Shaping a helical minibinder against CLV82_0359

The target is the UPF0102 protein CLV82_0359 of Zeaxanthinibacter enoshimensis, or possibly one domain of it: MRQQNREIGKRAEARAVTYLEKKGYTILETNNYYKRAEIDIIARKAGVLAVVEVKFRSSDYFRETVATVTSKKIKLMVMAADHYIQQNELDLETRFDIITYLEKSGKTEMQHLEDAFYHF

Our starting binder has 64 residues: SREEKIKALEAIFEKKKDVLFKKQDKLLEEIIEEGSKEAKKANKKLQEAMKAGKKEYERKLEEV

Predicted structure:
């Protein structure tokens, strides 16, 4: 089950990378890790650095309550994004996005939530 | 004292932050799990309120 979830997550991430590239983003890094924070995708387009979290859900299963710890994860993502910007000396405005894939009855619906959350 | 005014402003702002972030967590859950369009609209309004509140807090700190 953990290996299957990991493979499902990798496929969802690969789909998100393809989607972002088609939208004109340049993918800078996937699975960026800093301390205890992981960012699924770091991409850029013009003056924006998009820090993206990819979520996969299926309505055909009981889902686990993963999204309920978003404020803690958001704080970690902000720390990792700040470190990435400093490390690479980027002059970009950071935007935090969520891409979701919801599978129902063999169909998958994608949602790209630009500027999905704010932290200060 | 000036220090007391700064601490009072920080305490108020921290309390507001906690409330706002908890609302954001709940709205994000509704958007991600249910695809709620109402939660999407509410979340955008919440973010604008967060940004405005941060700017006002920073202004008040400078006035102290």
């Amino acid at each position: 089950m953990r290996q299957q979830n990991r493979e499902i997550g990798k496929r969802a991430e690969a789909r998100a990378v393809t989607y972002l590239e088609k939208k004109g983003y340049t993918i800078l890094e996937t699975n960026n890790y800093y301390k205890r924070a992981e960012i699924d995708i770091i991409a850029r387009k013009a003056g924006v650095l998009a820090v993206v979290e990819v979520k996969f859900r299926s309505s055909d299963y009981f889902r686990e309550t993963v999204a309920t710890v978003t404020s803690k994860k958001i704080k970690l993502m902000v720390m990792a994004a700040d470190h990435y910007i400093q490390q690479n000396e980027l002059d970009l405005e950071t935007r935090f996005d969520i891409i979701t894939y919801l599978e129902k009855s063999g169909k998958t619906e994608m949602q790209h939530l630009e500027d999905a959350f704010y932290h200060f | 004292s000036r220090e007391e005014k700064i601490k009072a402003l920080e305490a108020i702002f921290e309390k507001k932050k906690d409330v706002l972030f908890k609302k954001q967590d709940k709205l994000l859950e509704e958007i991600i799990e249910e695809g709620s369009k109402e939660a999407k609209k509410a979340n955008k309004k919440l973010q604008e309120a967060m940004k405005a509140g941060k700017k006002e807090y920073e202004r008040k700190l400078e006035e102290v």

Two binder helices face the site. It includes target strand residues such as R57, Q111 and L113, a loop from V66 to T70, the helical S71, and a tail from E114 to F120. Every residue we discuss up to number 54 is the binder's, and every higher one is the target's. All structures and effects come from comparing computed models of the interface, and none is measured. Each mutant is built on, and judged against, the best so far: the working design.

1. We begin with L28Y/K40R. On helix 1, L28 rests against target F117; on helix 2, K40 hydrogen-bonds to Q111 and touches L113. The pair is predicted to be severely damaging. The mutant has no reliable placement on the target, so we can only suspect that the larger side chains crowd the interface.

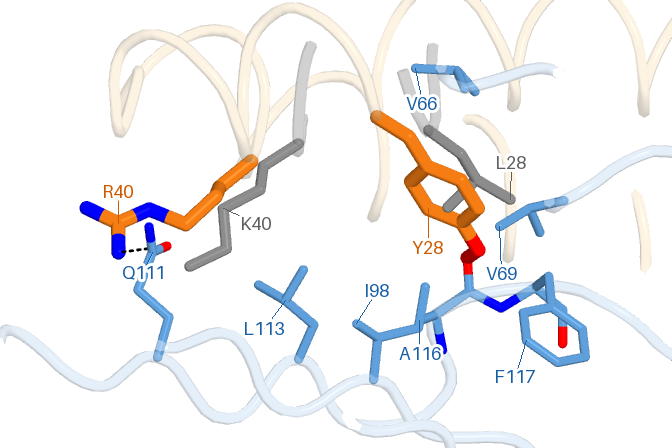
L28Y/K40R near target Q111, L113 and F117, with old side chains gray, new ones orange and target residues blue. Here and below, any dashes link polar atoms that lie close in one sampled model; the text goes by what most predictions agree on, which may be fewer bonds.

2. Now take Q24V/Q47V. Both glutamines touch target F117 and bond to the tail's backbone, Q24 at Y118 and Q47 at D115 and A116. The predicted damage is large, and again no dependable binding mode emerges. Valine's side chain cannot form hydrogen bonds, which may leave the tail unanchored.

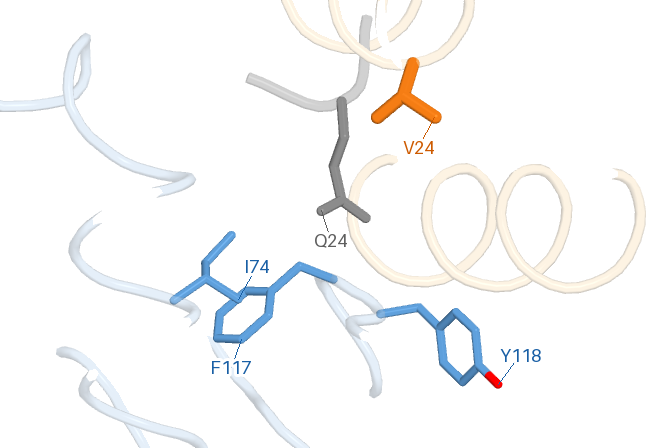
Q24V, overlaid on the working design's pose, beside target F117 and Y118.

3. F21V/E33N alters helix 1, where F21 lies against target H119 and F120, and E33 forms salt bridges with R57 and R63. This is predicted to be advantageous, and we keep both substitutions. V21 touches S71 and F120, while N33 only grazes its neighbours. The contacts offer no clear explanation, but these salt bridges are evidently dispensable in the model.

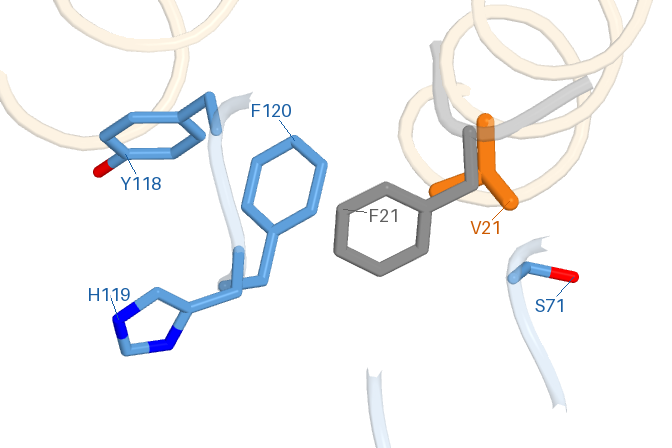
F21V among target S71, H119 and F120.

4. In V21E/Q24K/I31F, we change the valine against target S71 and F120, the glutamine bonded to Y118, and an isoleucine touching L113. The prediction is strongly damaging. F31 reaches further across the strands, to I98, T100 and Q111, but K24 lacks the Y118 bond and binder D25 loses its bond to the S71 backbone. The extra packing may not repay those polar losses.

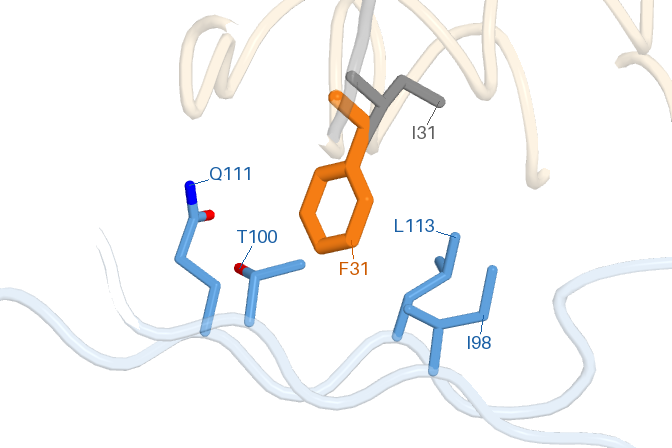
I31F with target I98, T100, Q111 and L113.

5. Consider K17V/G35E. K17 leans on target F120, and G35, in the loop between the binder's helices, just brushes L102 and Q111. Together they are predicted to be highly damaging, leaving no trustworthy model of the complex. Perhaps the turn needs glycine's flexibility, or valine is too short to cover F120.

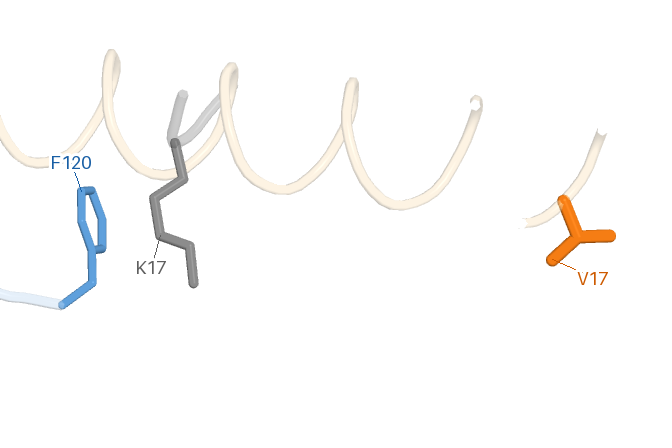
K17V, superimposed on the working design's pose, next to target F120.

6. V21F/K40E restores the original phenylalanine where V21 meets target S71 and F120, and reverses the charge of the lysine beside Q111 and L113. We get a severely damaging prediction. Yet F21 regains H119, and E40 keeps the lysine's partners. Bulk at 21 or negative charge at 40 could be responsible; the contacts do not tell us.

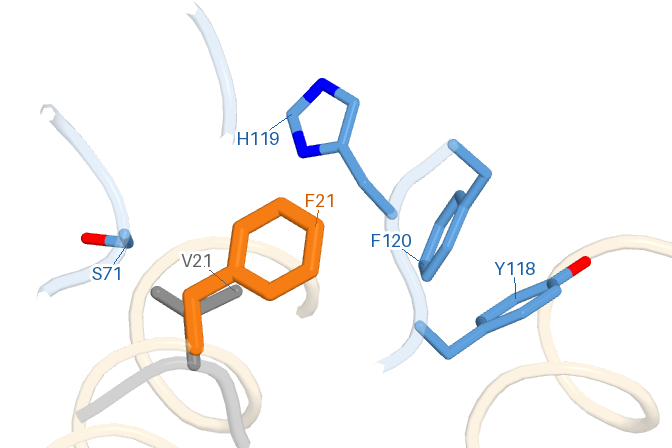
V21F near target S71, H119 and F120.

7. K37Q/K40V replaces two helix 2 lysines. K37 has no persistent partner, whereas K40 bonds to target Q111 and touches L113. The change is predicted to be advantageous and joins the working design. Q37 takes over the Q111 bond, and V40 stays against L113. A plausible reading is that the labour is now well divided, with an amide facing an amide and a hydrophobic group facing leucine.

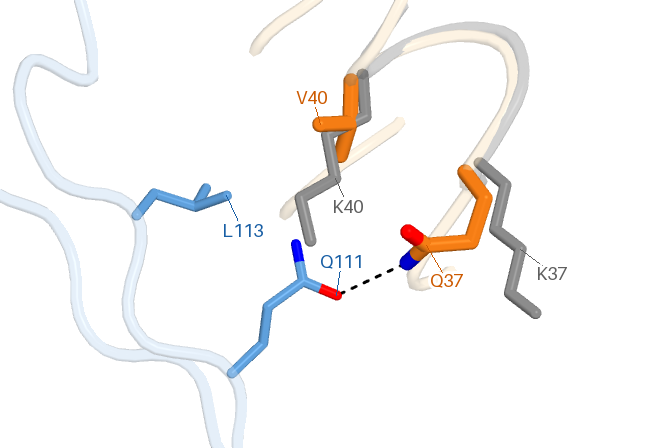
K37Q/K40V facing target Q111 and L113.

8. Next comes Q24Y/I32M/Q37R. Q24 holds the target's Y118 backbone, I32 nestles against K55, R57, T68 and V69, and Q37 bonds to Q111. This combination is predicted to be very damaging, and its position on the target is uncertain. Each replacement is longer or bulkier, so crowding is possible, as is the loss of the glutamines' bonds.

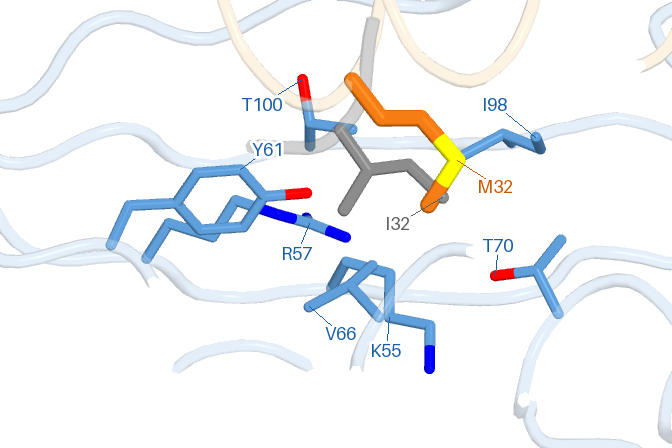
I32M amid target K55, R57, V66 and T100.

9. With I12V/D25E/A49E, only D25 has steady contacts: it touches target T70 and bonds to both the side chain and backbone of S71. The modelled effect is advantageous, so all three carry forward. E25 preserves those contacts and adds a backbone hydrogen bond with T68. Binder E29 also engages V66 and T68, and N33 bonds to the A67 backbone. The longer acid may seat helix 1 better along this loop, although V12 and E49 could contribute from outside the interface.

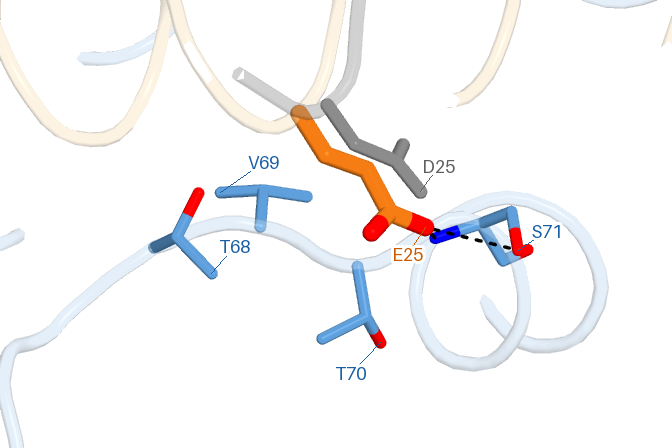
D25E alongside target T68, T70 and S71.

10. Q24M/E34K changes the glutamine that touches target F117 and bonds to Y118, along with a glutamate that scarcely reaches L102. Heavy damage is predicted. M24 still touches F117 but loses the backbone bond, and several binder contacts with the V66–T68 stretch disappear. Hydrophobic contact alone seems insufficient at 24, though the charge reversal at 34 may also matter.

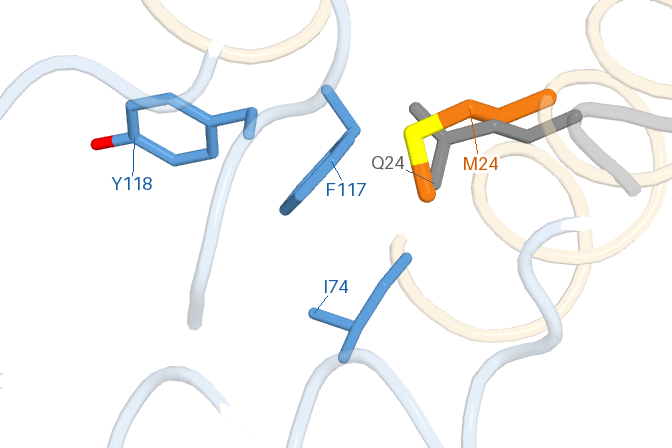
Q24M beside target I74, F117 and Y118.

11. We turn to E29Y/M50F/K51T. E29 engages target V66 and T68, M50 lies on Y118 and F120, and K51 lies on Y118. The set is predicted to be greatly damaging. Y29 trades packing on V66 for T68, F50 keeps both aromatic partners, and T51 falls out of contact. Binder Q47 also stops packing on Y118, so poorer coverage of that ring may contribute.

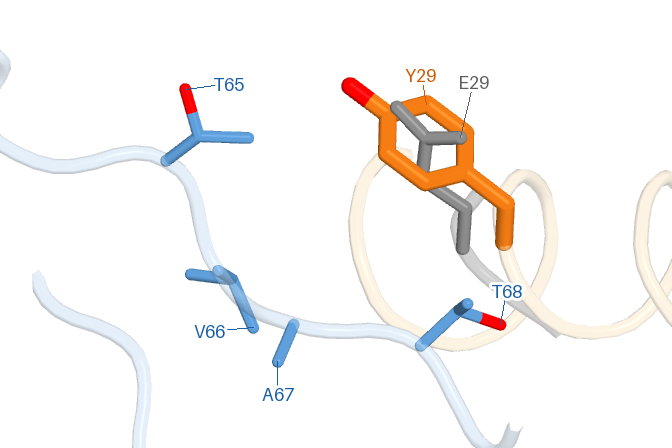
E29Y by target V66, A67 and T68.

12. E29K/Q47L pairs that same loop-facing glutamate with the glutamine that bonds to target D115 and A116 and touches F117 and Y118. Here the prediction is damaging. K29 loses its T68 bond. L47 touches D115 and F117 without hydrogen bonding, and binder K44 releases the E114 and D115 backbone. A new salt bridge from binder K51 to D115 apparently cannot compensate.

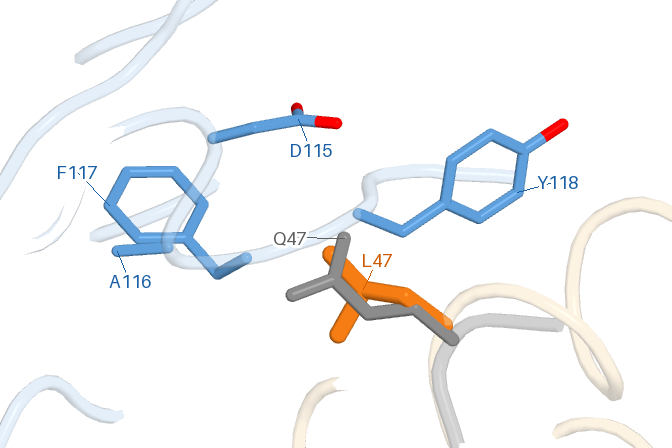
Q47L against target D115, A116, F117 and Y118.

13. N33Q/Q47L combines the same replacement of Q47 with a longer amide at 33, where asparagine bonds to target R57 and the A67 backbone. This too is predicted to be damaging. Q33 keeps R57 and bonds to the V66 backbone instead, while L47 again offers only packing. The shared loss of Q47's bonds is the simplest explanation for both leucine mutants, though neither isolates it.

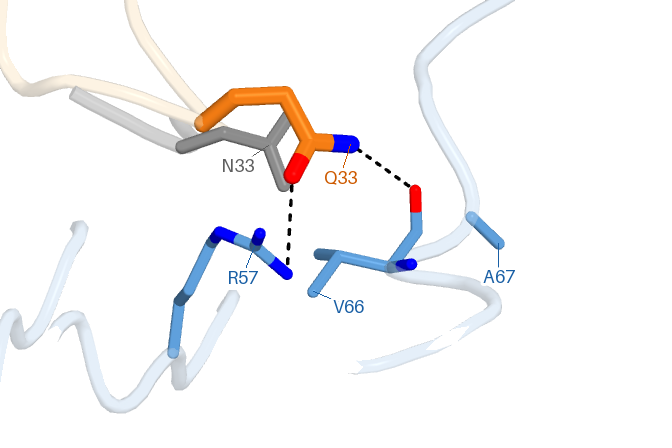
N33Q with target R57, V66 and A67.

14. In K17L/I31L/Q47V, the outgoing residues meet target F120, L113 and the D115–Y118 stretch, respectively. The result is predicted to be severely damaging. Both leucines retain the old partners, but V47 touches only F117, and binder K44 loses its backbone bonds. Again we may be seeing the cost of leaving the tail's polar backbone unpaired.

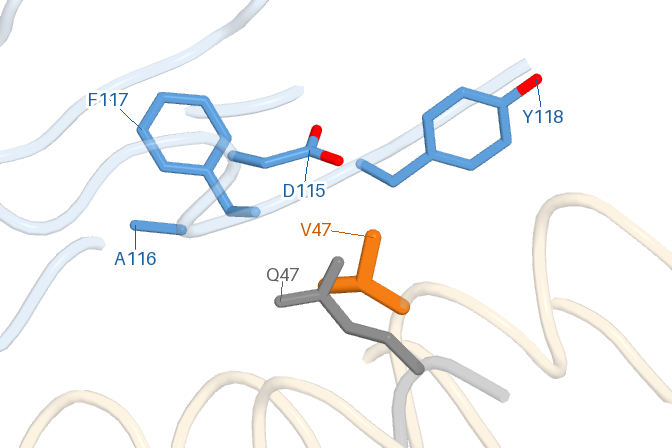
Q47V near target D115, A116, F117 and Y118.

15. Now F13V/E25Y/E34Y. F13 rests on target F120, E25 bonds to T68 and S71, and E34 skims L102. The computed effect is strongly damaging. The tyrosines find new packing, Y25 on I74 and Y34 on F62, but Y25 gives up the bonds to T68 and the S71 side chain. V13 and binder V21 both lose F120. Exposing that ring and loosening the loop probably outweigh the gains.

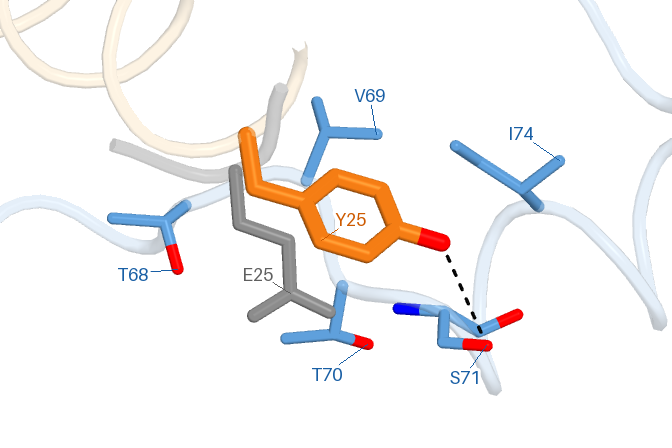
E25Y among target T68, T70, S71 and I74.

16. V21W/I32Y/K54I changes V21, against target S71 and F120; I32, against K55, R57, A67 and T68; and K54, against F120. This mutant is predicted to be highly damaging. W21 adds H119 and I54 adds Y118, but Y32 loses A67 and T68, and binder E25 and E29 lose their T68 bonds. The large rings may push helix 1 away from the loop.

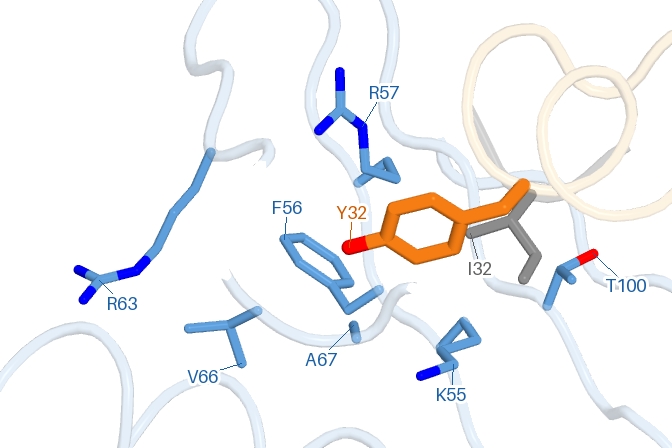
I32Y with target K55, R57, V66 and A67.

Our best design is mutant 9, carrying I12V/F21V/D25E/E33N/K37Q/K40V/A49E. It is predicted to be far better than the start, with a confidently modelled interface: SREEKIKALEAVFEKKKDVLVKKQEKLLEEIINEGSQEAVKANKKLQEEMKAGKKEYERKLEEV

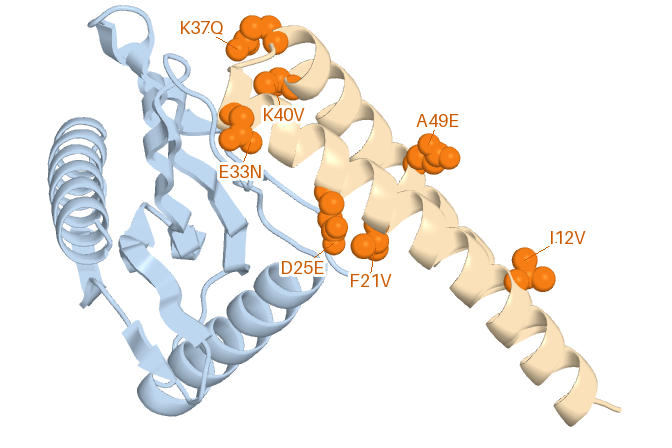
The final complex, target pale blue and binder pale orange, with side chains that differ from the start as orange spheres.

So what does this target want? Substitutions always came in groups, so our assignments are inferences. The predictions favor glutamines at binder positions 24 and 47, where an amide can bond to the tail's backbone while the side chain packs on F117. N43 and K44 extend that backbone recognition, and F13, K17, V21, M50, K51 and K54 cover the target's aromatic Y118 and F120.

Along the target's V66–S71 stretch, the models favor glutamates at binder positions 25 and 29, isoleucine at 32, and asparagine at 33, which also bonds to R57. On the strands, they favor glutamine at 37 for Q111 and isoleucine at 31 for L113, with a small valine nearby at 40.

They argue against replacing either tail-binding glutamine with a hydrophobic residue, shortening the side chains at 13, 17 or 51, and introducing large rings at 21, 25 or 32. In these models, extra packing repeatedly fails to make up for lost hydrogen bonds to the target's backbone.